# Tuning a minibinder against septicolysin

The target is septicolysin from *Metamycoplasma hominis*, possibly just one domain of it. Its binding site combines the face of a helix, neighbouring loops and strands from both ends of the chain.

Target sequence: MKLSIKEIIKKIKLLELDLEDLKKEESKENFIVYLENKRPTNIEYDYQDYSNKIKNLYNEIFKLRTLVQVTNINTITSYKKHSISELIILLAQKSNQLERLQEMRDCKKISRVTTNDGQNEYTEYLFDPKMVAIELRKLNKEISEIQIAIDSANINTLVEVK

The 94-residue starting binder: HDDRVRSLAEIGEIVAEVLAEVAEMPPGSTVGYLDGLVIVSARRGAPDPGDPSPESDPRYAVVLIVDSATGRRWRLVLPATATADEVEAAMRRQ

Co-folded model of the target and the binder:
Amino acid sequence: MKLSIKEIIKKIKLLELDLEDLKKEESKENFIVYLENKRPTNIEYDYQDYSNKIKNLYNEIFKLRTLVQVTNINTITSYKKHSISELIILLAQKSNQLERLQEMRDCKKISRVTTNDGQNEYTEYLFDPKMVAIELRKLNKEISEIQIAIDSANINTLVEVK
Amino acid sequence: HDDRVRSLAEIGEIVAEVLAEVAEMPPGSTVGYLDGLVIVSARRGAPDPGDPSPESDPRYAVVLIVDSATGRRWRLVLPATATADEVEAAMRRQ
Repeated sequence: MKLSIKEIIKKIKLLELDLEDLKKEESKENFIVYLENKRPTNIEYDYQDYSNKIKNLYNEIFKLRTLVQVTNINTITSYKKHSISELIILLAQKSNQLERLQEMRDCKKISRVTTNDGQNEYTEYLFDPKMVAIELRKLNKEISEIQIAIDSANINTLVEVK
Repeated sequence: HDDRVRSLAEIGEIVAEVLAEVAEMPPGSTVGYLDGLVIVSARRGAPDPGDPSPESDPRYAVVLIVDSATGRRWRLVLPATATADEVEAAMRRQ
């Protein structure tokens, strides 16, 4: 069966939900509560059966996550010939820089407060918020281009899963 | 969905099939493969001006192999026409 990287990631998410549901189901069934001399005799909890089902889901998730990692390392995107794995790193770094520049852009270059003794106290930022705004627009464009390259690669890169 | 441990010869046959598939795709294409515990990714070289390396040569492919049964991994640069025996030999040299 041929799947895109995007489809494999979706399959992983569904398996993780199934795993979580299975663990929740087990936690409701793995104990009994009874009064003295009233212990039930028809208990259907099977520790080994749950353990095997959980193990199989983890193993399937492990295989698919490893496949995605290997594919991401080897797949070269259109953005400056970076691999998918490199672009994910760059995207995270540039997104963090975006937060920094957004705060700096919003600063008022010079502001004034009058002190209790009638003097003026000035706060002046040592960077130019207007130049920060120009850099911010460039950074947003770079982030958009990286996101497009990752999304395209995730849709276009096919994997045979048997 | 066969989770048994595969020999290097068997892995070589899998890789040769993946190479044959990627060789039919445009330069720069990547094909992935998962069968049981064996993971393969093959990327066909794409010409890059000023880079004479095999990684940028469409006659070659970069192949990543993970054998989850043993934890062994390989990175090979092979002709896209490599046979199963040639793949196995390259794996043994690493």

All structures and outcomes here are computed, not measured, and reflect how a prediction model rates each variant's interface. Every mutation is made in the best binder so far, called the baseline, and judged against it.

## Trial 1: Arg43→Leu

Q: Arg43, on the binder's second strand, rests against target Asn74 and Ile76 and hydrogen-bonds to Asn74's backbone. Is binding preserved with Arg43→Leu?

A: No, predicted binding is greatly reduced. The model cannot place this variant reliably. A plausible cause is that leucine's side chain cannot donate the hydrogen bond.

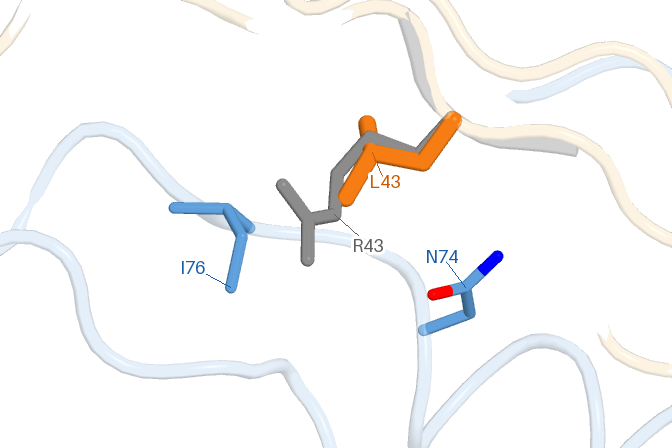
Arg43→Leu laid onto the baseline's pose, with the old side chain gray, the new one orange, and target Asn74 and Ile76 blue. Each close-up shows one of several predicted models, with close polar atoms joined by dashes; the text follows the consensus of the predictions, so the two can differ.

## Trial 2: Asp3→Gln

Q: Asp3, in the binder's opening loop, forms a salt bridge with target Lys63. Should Asp3→Gln bind worse than the baseline?

A: Yes, it is predicted to bind far worse, and no dependable complex emerges. Glutamine is polar but neutral, which suggests the missing charge matters.

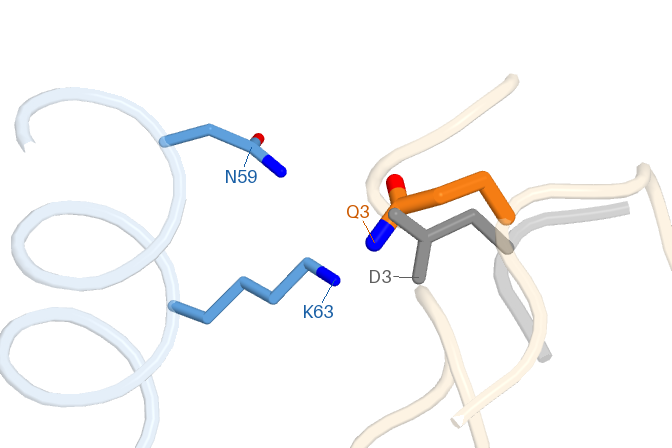
Asp3→Gln laid onto the baseline's pose, near target Asn59 and Lys63.

## Trial 3: His1→Ser

Q: His1, at the binder's tip, only grazes target Lys162. If the binder carried His1→Ser, would binding get stronger?

A: Yes, predicted binding strengthens, and Ser1 joins the baseline. Serine brushes target Glu60, Lys63 and Lys162, too lightly to explain the gain.

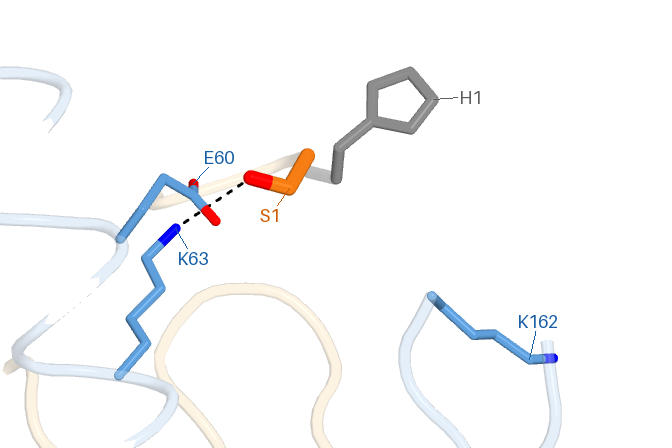
His1→Ser with target Glu60, Lys63 and Lys162.

## Trial 4: Arg43→Ser

Q: Binder Arg43 still contacts target Asn74 and Ile76. Does binding survive Arg43→Ser?

A: No, predicted binding falls sharply, leaving the binder's placement uncertain. Serine can form hydrogen bonds, but probably lacks the reach to replace arginine's.

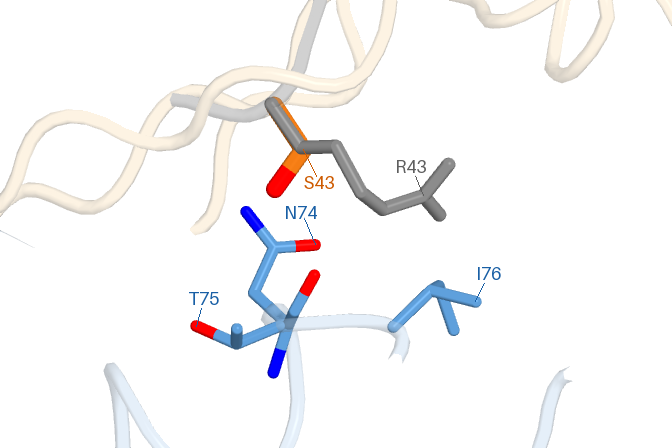
Arg43→Ser laid onto the baseline's pose, near target Asn74, Thr75 and Ile76.

## Trial 5: Tyr33→Val

Q: Tyr33, on the binder's first strand, lies against target Glu160 and Lys162, hydrogen-bonding to the latter. Should we expect worse binding from Tyr33→Val?

A: No, it is predicted to bind far better and becomes the baseline. Valine touches both residues without that hydrogen bond. Elsewhere, binder Asp3 gains a hydrogen bond to target Asn59, and binder Asp35 a salt bridge with target Lys162. Valine's branched shape favors strands, so it may steady the segment that pairs with the target's backbone.

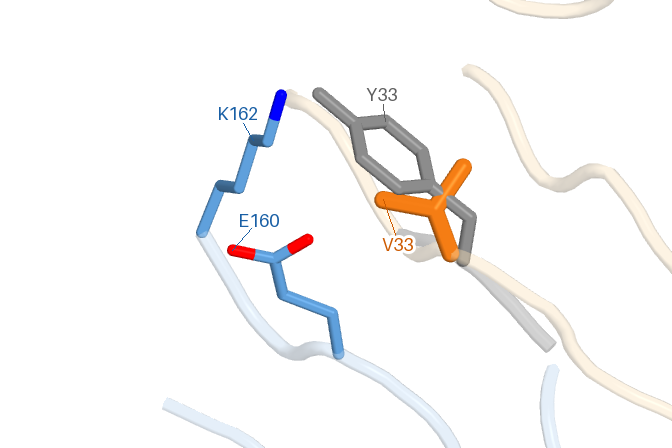
Tyr33→Val with target Glu160 and Lys162.

## Trial 6: Asp3→His

Q: Binder Asp3 now holds both Asn59 and Lys63 on the target helix. Would Asp3→His strengthen binding?

A: No, predicted binding weakens instead. Histidine finds no lasting contact with the target, probably because it offers the lysine no negative charge.

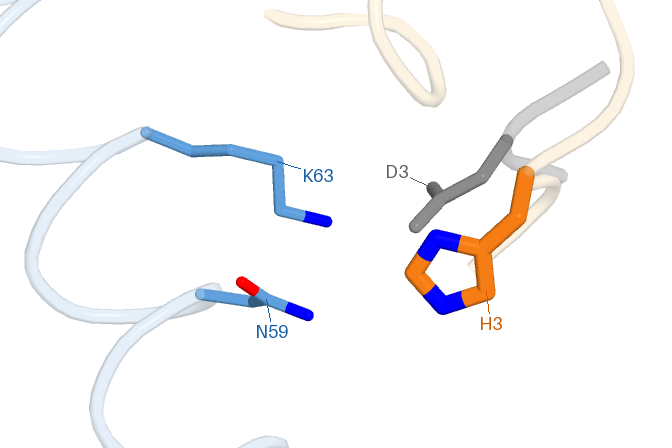
Asp3→His with target Asn59 and Lys63.

## Trial 7: Arg43→Leu

Q: With Ser1 and Val33 in place, binder Arg43 keeps its contacts with target Asn74 and Ile76. Is binding preserved with Arg43→Leu in this setting?

A: No, predicted binding is reduced. Leucine touches Ile76 but lets go of Asn74. Binder Thr30 picks up a hydrogen bond to Asn74's backbone while leaving target Thr75 and Thr157, a trade that apparently cannot make up for the arginine.

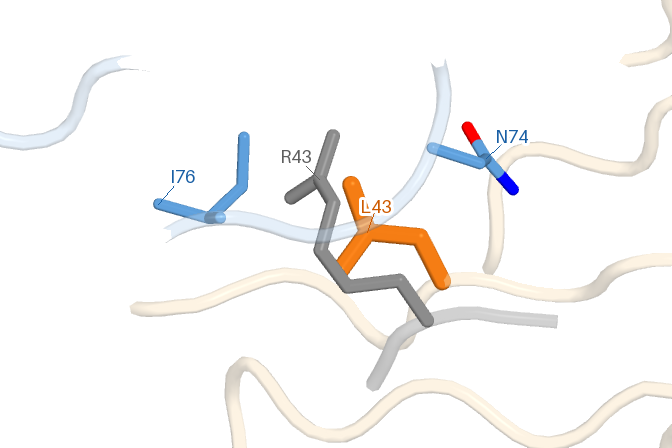
Arg43→Leu with target Asn74 and Ile76.

## Trial 8: Ile39→Phe

Q: Ile39, on the binder's second strand, nestles against Thr66, Leu67 and Val70 of the target helix. Should Ile39→Phe bind worse than the baseline?

A: Yes, far worse in the prediction, with no convincing bound arrangement. Phenylalanine is also hydrophobic, but its rigid ring is probably too bulky here.

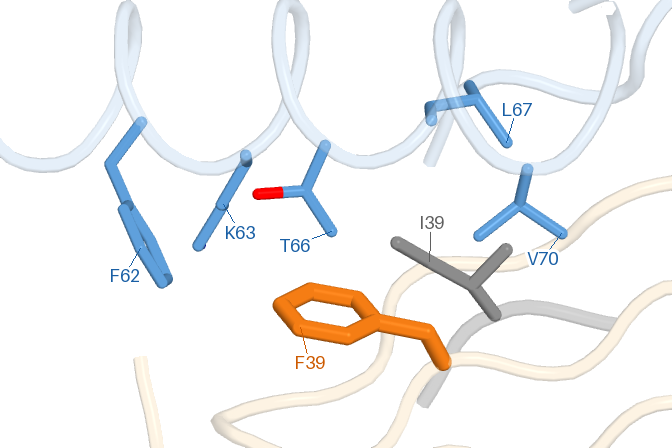
Ile39→Phe with target residues including Thr66, Leu67 and Val70.

## Trial 9: Leu64→His

Q: Leu64, on the binder's third strand, touches target Val70, Ile73 and Asn74. If the binder carried Leu64→His, would it bind more strongly?

A: No, predicted binding stays about the same, so leucine remains. Of those three contacts, histidine keeps only Asn74, suggesting that this position's hydrophobic packing is dispensable.

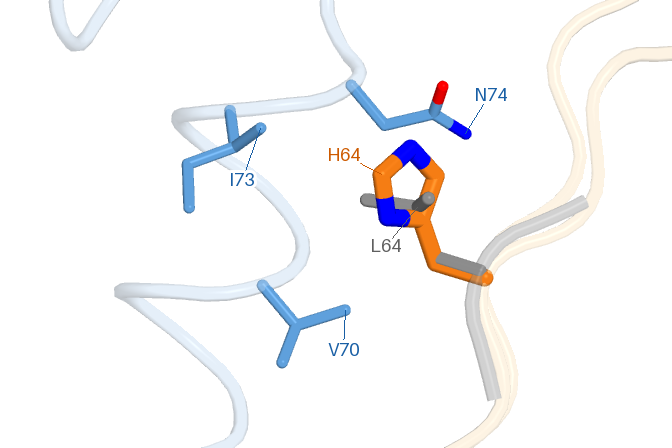
Binder Leu64→His with target Val70, Ile73 and Asn74.

## Trial 10: Asp3→Gln

Q: Now that binder Asp3 engages target Asn59 as well as Lys63, is binding preserved with Asp3→Gln?

A: No, predicted binding again drops steeply, and the complex is too uncertain to interpret. The same result on two baselines strengthens the case for a negative charge.

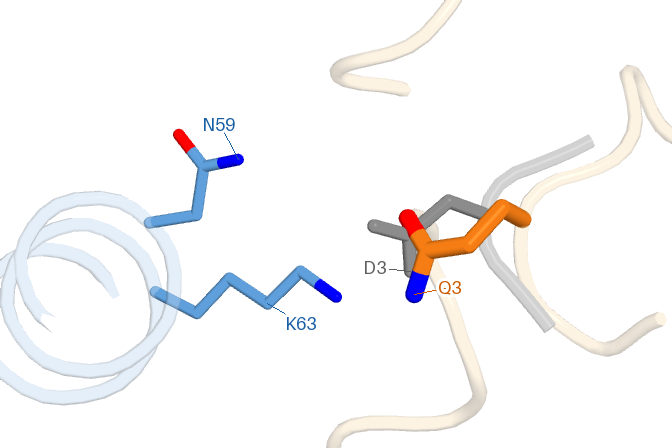
Asp3→Gln with target Asn59 and Lys63.

## Trial 11: Ser68→Leu

Q: Ser68, in a binder loop, just skims target Phe62. Should Ser68→Leu bind worse than the baseline?

A: No, it is expected to bind better, and Leu68 is carried forward. Leucine settles against target Phe62 and Lys63. Covering the aromatic ring and the lysine's carbon chain likely outweighs the salt bridge lost between binder Asp48 and target Lys81.

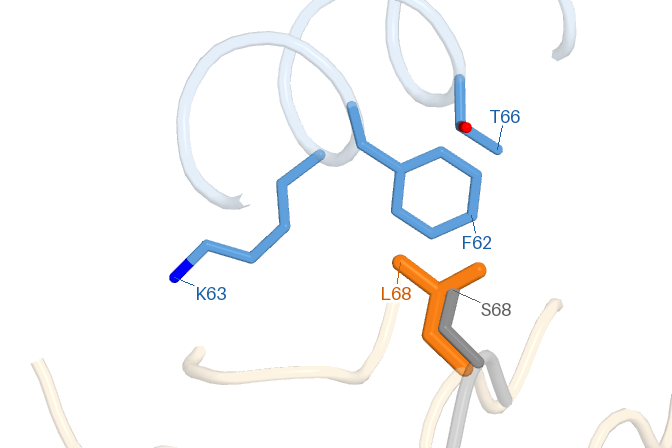
Ser68→Leu with target Phe62, Lys63 and Thr66.

## Trial 12: Leu34→Asn

Q: Leu34, on the binder's first strand, presses its side chain against target Lys63 and Leu67 while its backbone pairs with target Glu160 and Lys162. Would Leu34→Asn tighten binding?

A: No, predicted binding becomes much weaker, and the model settles on no clear placement. Asparagine is similar in size but polar, so it probably suits this greasy patch poorly.

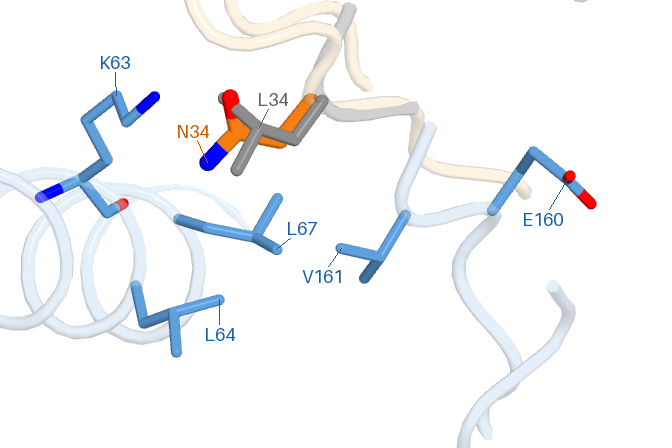
Leu34→Asn laid onto the baseline's pose, near target Lys63, Leu67, Glu160 and Val161.

## Trial 13: Asp3→Glu

Q: Binder Asp3 hydrogen-bonds to target Asn59 and pairs its charge with target Lys63. Does binding hold with Asp3→Glu?

A: Yes, predicted binding is essentially preserved, and the baseline keeps aspartate. Glutamate retains both interactions and also leans on Lys63. Alongside the glutamine and histidine results, this suggests that charge matters more than length.

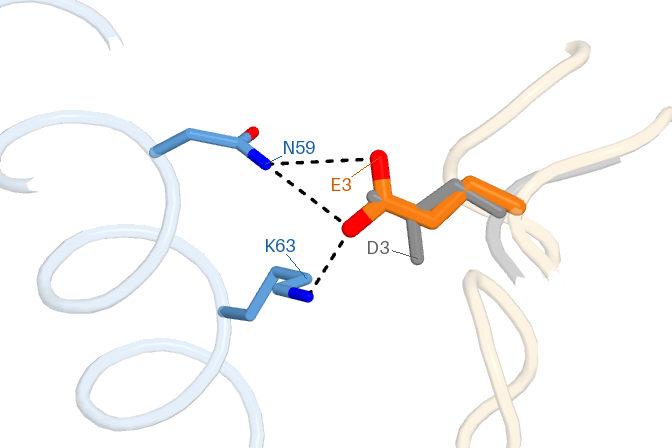
Asp3→Glu with target Asn59 and Lys63.

## Trial 14: Leu34→Tyr

Q: Binder Leu34 links the target's helix, at Lys63 and Leu67, with its strand. Should we expect Leu34→Tyr to bind worse?

A: Yes, predicted binding is worse than the baseline's. Tyrosine keeps leucine's contacts and adds target Val161, and the binder gains contacts with target Lys2 and Leu158. However, binder Asp3 loses target Asn59 and Lys63, and binder Asp35 loses its salt bridge with target Lys162. The larger ring may shift the binder away from these polar partners.

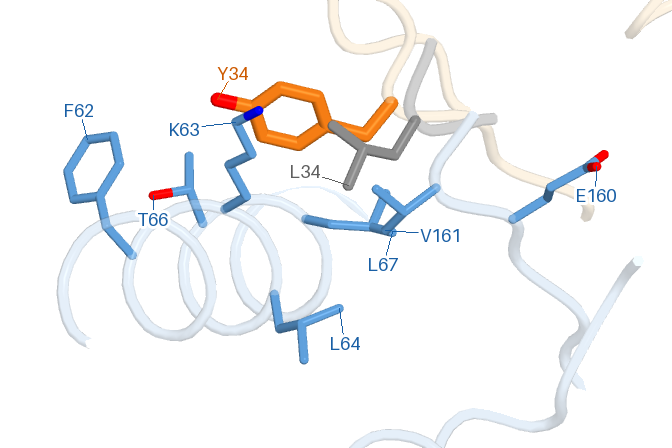
Leu34→Tyr with target residues including Lys63, Leu67, Glu160 and Val161.

## Trial 15: Thr30→Ser

Q: Thr30, on the binder's first strand, sits against target Thr75 and Thr157. Would binding get stronger with Thr30→Ser?

A: No, computed binding is about level, and threonine stays. Serine keeps Thr75, loses Thr157 and hydrogen-bonds to target Asn74's backbone, while binder Asp48 regains its salt bridge with target Lys81. The gains and losses may simply cancel.

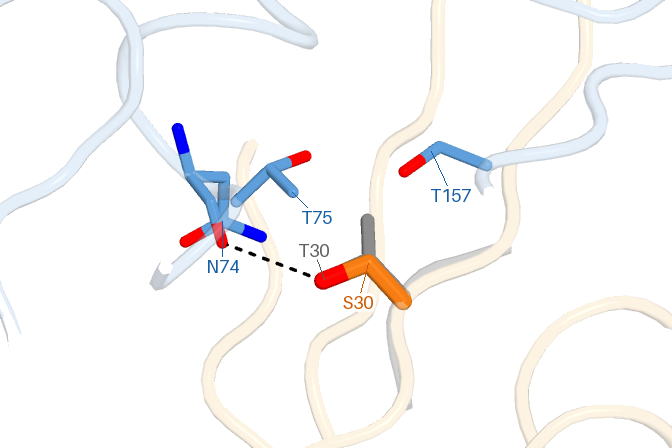
Thr30→Ser with target Asn74, Thr75 and Thr157.

## Trial 16: Ile39→Trp

Q: Binder Ile39 still fits against target Thr66, Leu67 and Val70. Is binding preserved in the Ile39→Trp variant?

A: No, predicted binding is greatly reduced, with no trustworthy complex to inspect. Tryptophan is even larger than phenylalanine, and both results point to limited room against the helix.

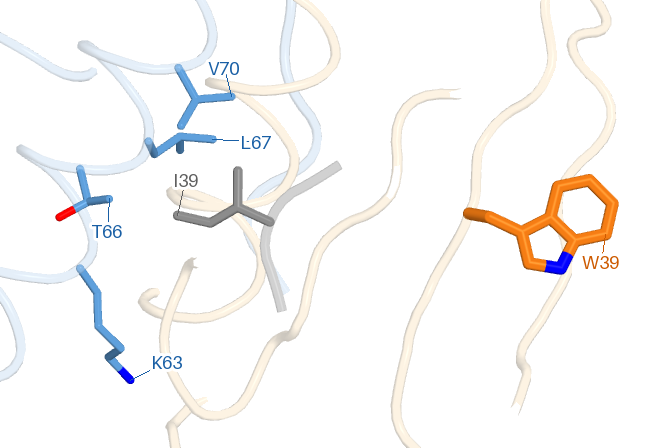
Ile39→Trp laid onto the baseline's pose, near target Lys63, Thr66, Leu67 and Val70.

## Trial 17: Gly32→Lys

Q: Gly32, on the binder's first strand, hydrogen-bonds backbone to backbone with target Glu160. Should Gly32→Lys bind worse than the baseline?

A: Yes, it is predicted to bind far worse, and its position on the target is unresolved. Glycine has no side chain, so adding a long, charged one probably crowds the strand pairing.

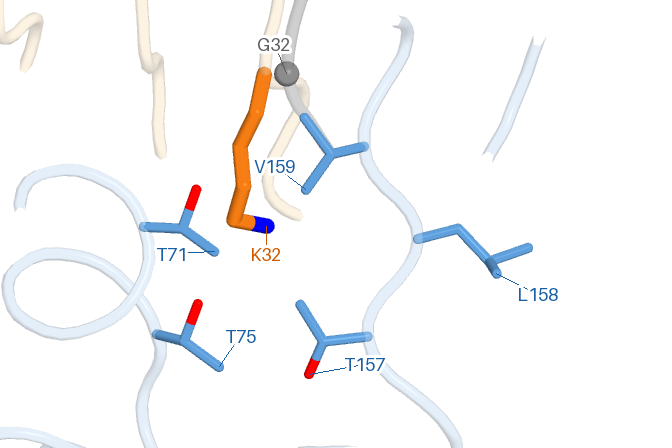
Gly32→Lys laid onto the baseline's pose, near target Thr71, Thr75, Thr157, Leu158 and Val159.

## What this target wants

The best design carries His1→Ser, Tyr33→Val and Ser68→Leu, and is predicted to bind far better than the start.

Its sequence: SDDRVRSLAEIGEIVAEVLAEVAEMPPGSTVGVLDGLVIVSARRGAPDPGDPSPESDPRYAVVLIVDLATGRRWRLVLPATATADEVEAAMRRQ

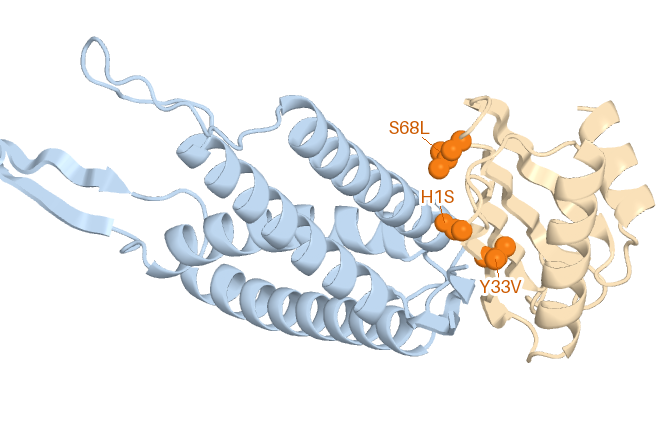
The final complex, with the target pale blue, the binder pale orange, and side chains that differ from the start as orange spheres.

The predictions favor a binder strand that pairs with the target's backbone at Glu160 and Lys162. Along that strand, they prefer glycine to lysine at position 32, valine to tyrosine at 33, and leucine to either polar asparagine or bulky tyrosine at 34.

Against the target helix, they favor medium-sized aliphatic side chains: binder Ile39 on target Thr66, Leu67 and Val70, and binder Leu68 on target Phe62 and Lys63. They also favor two polar anchors, an aspartate or glutamate at binder position 3 for target Lys63, and binder Arg43 reaching target Asn74's backbone. Binder positions 30 and 64 tolerate the substitutions tried, and serine beats histidine at position 1 for reasons the contacts leave unclear.

The binder changes to avoid, by these predictions, are removing the charge at 3, putting a long side chain at 32, placing aromatic rings at 34 or 39, and trading Arg43 for a shorter, neutral residue.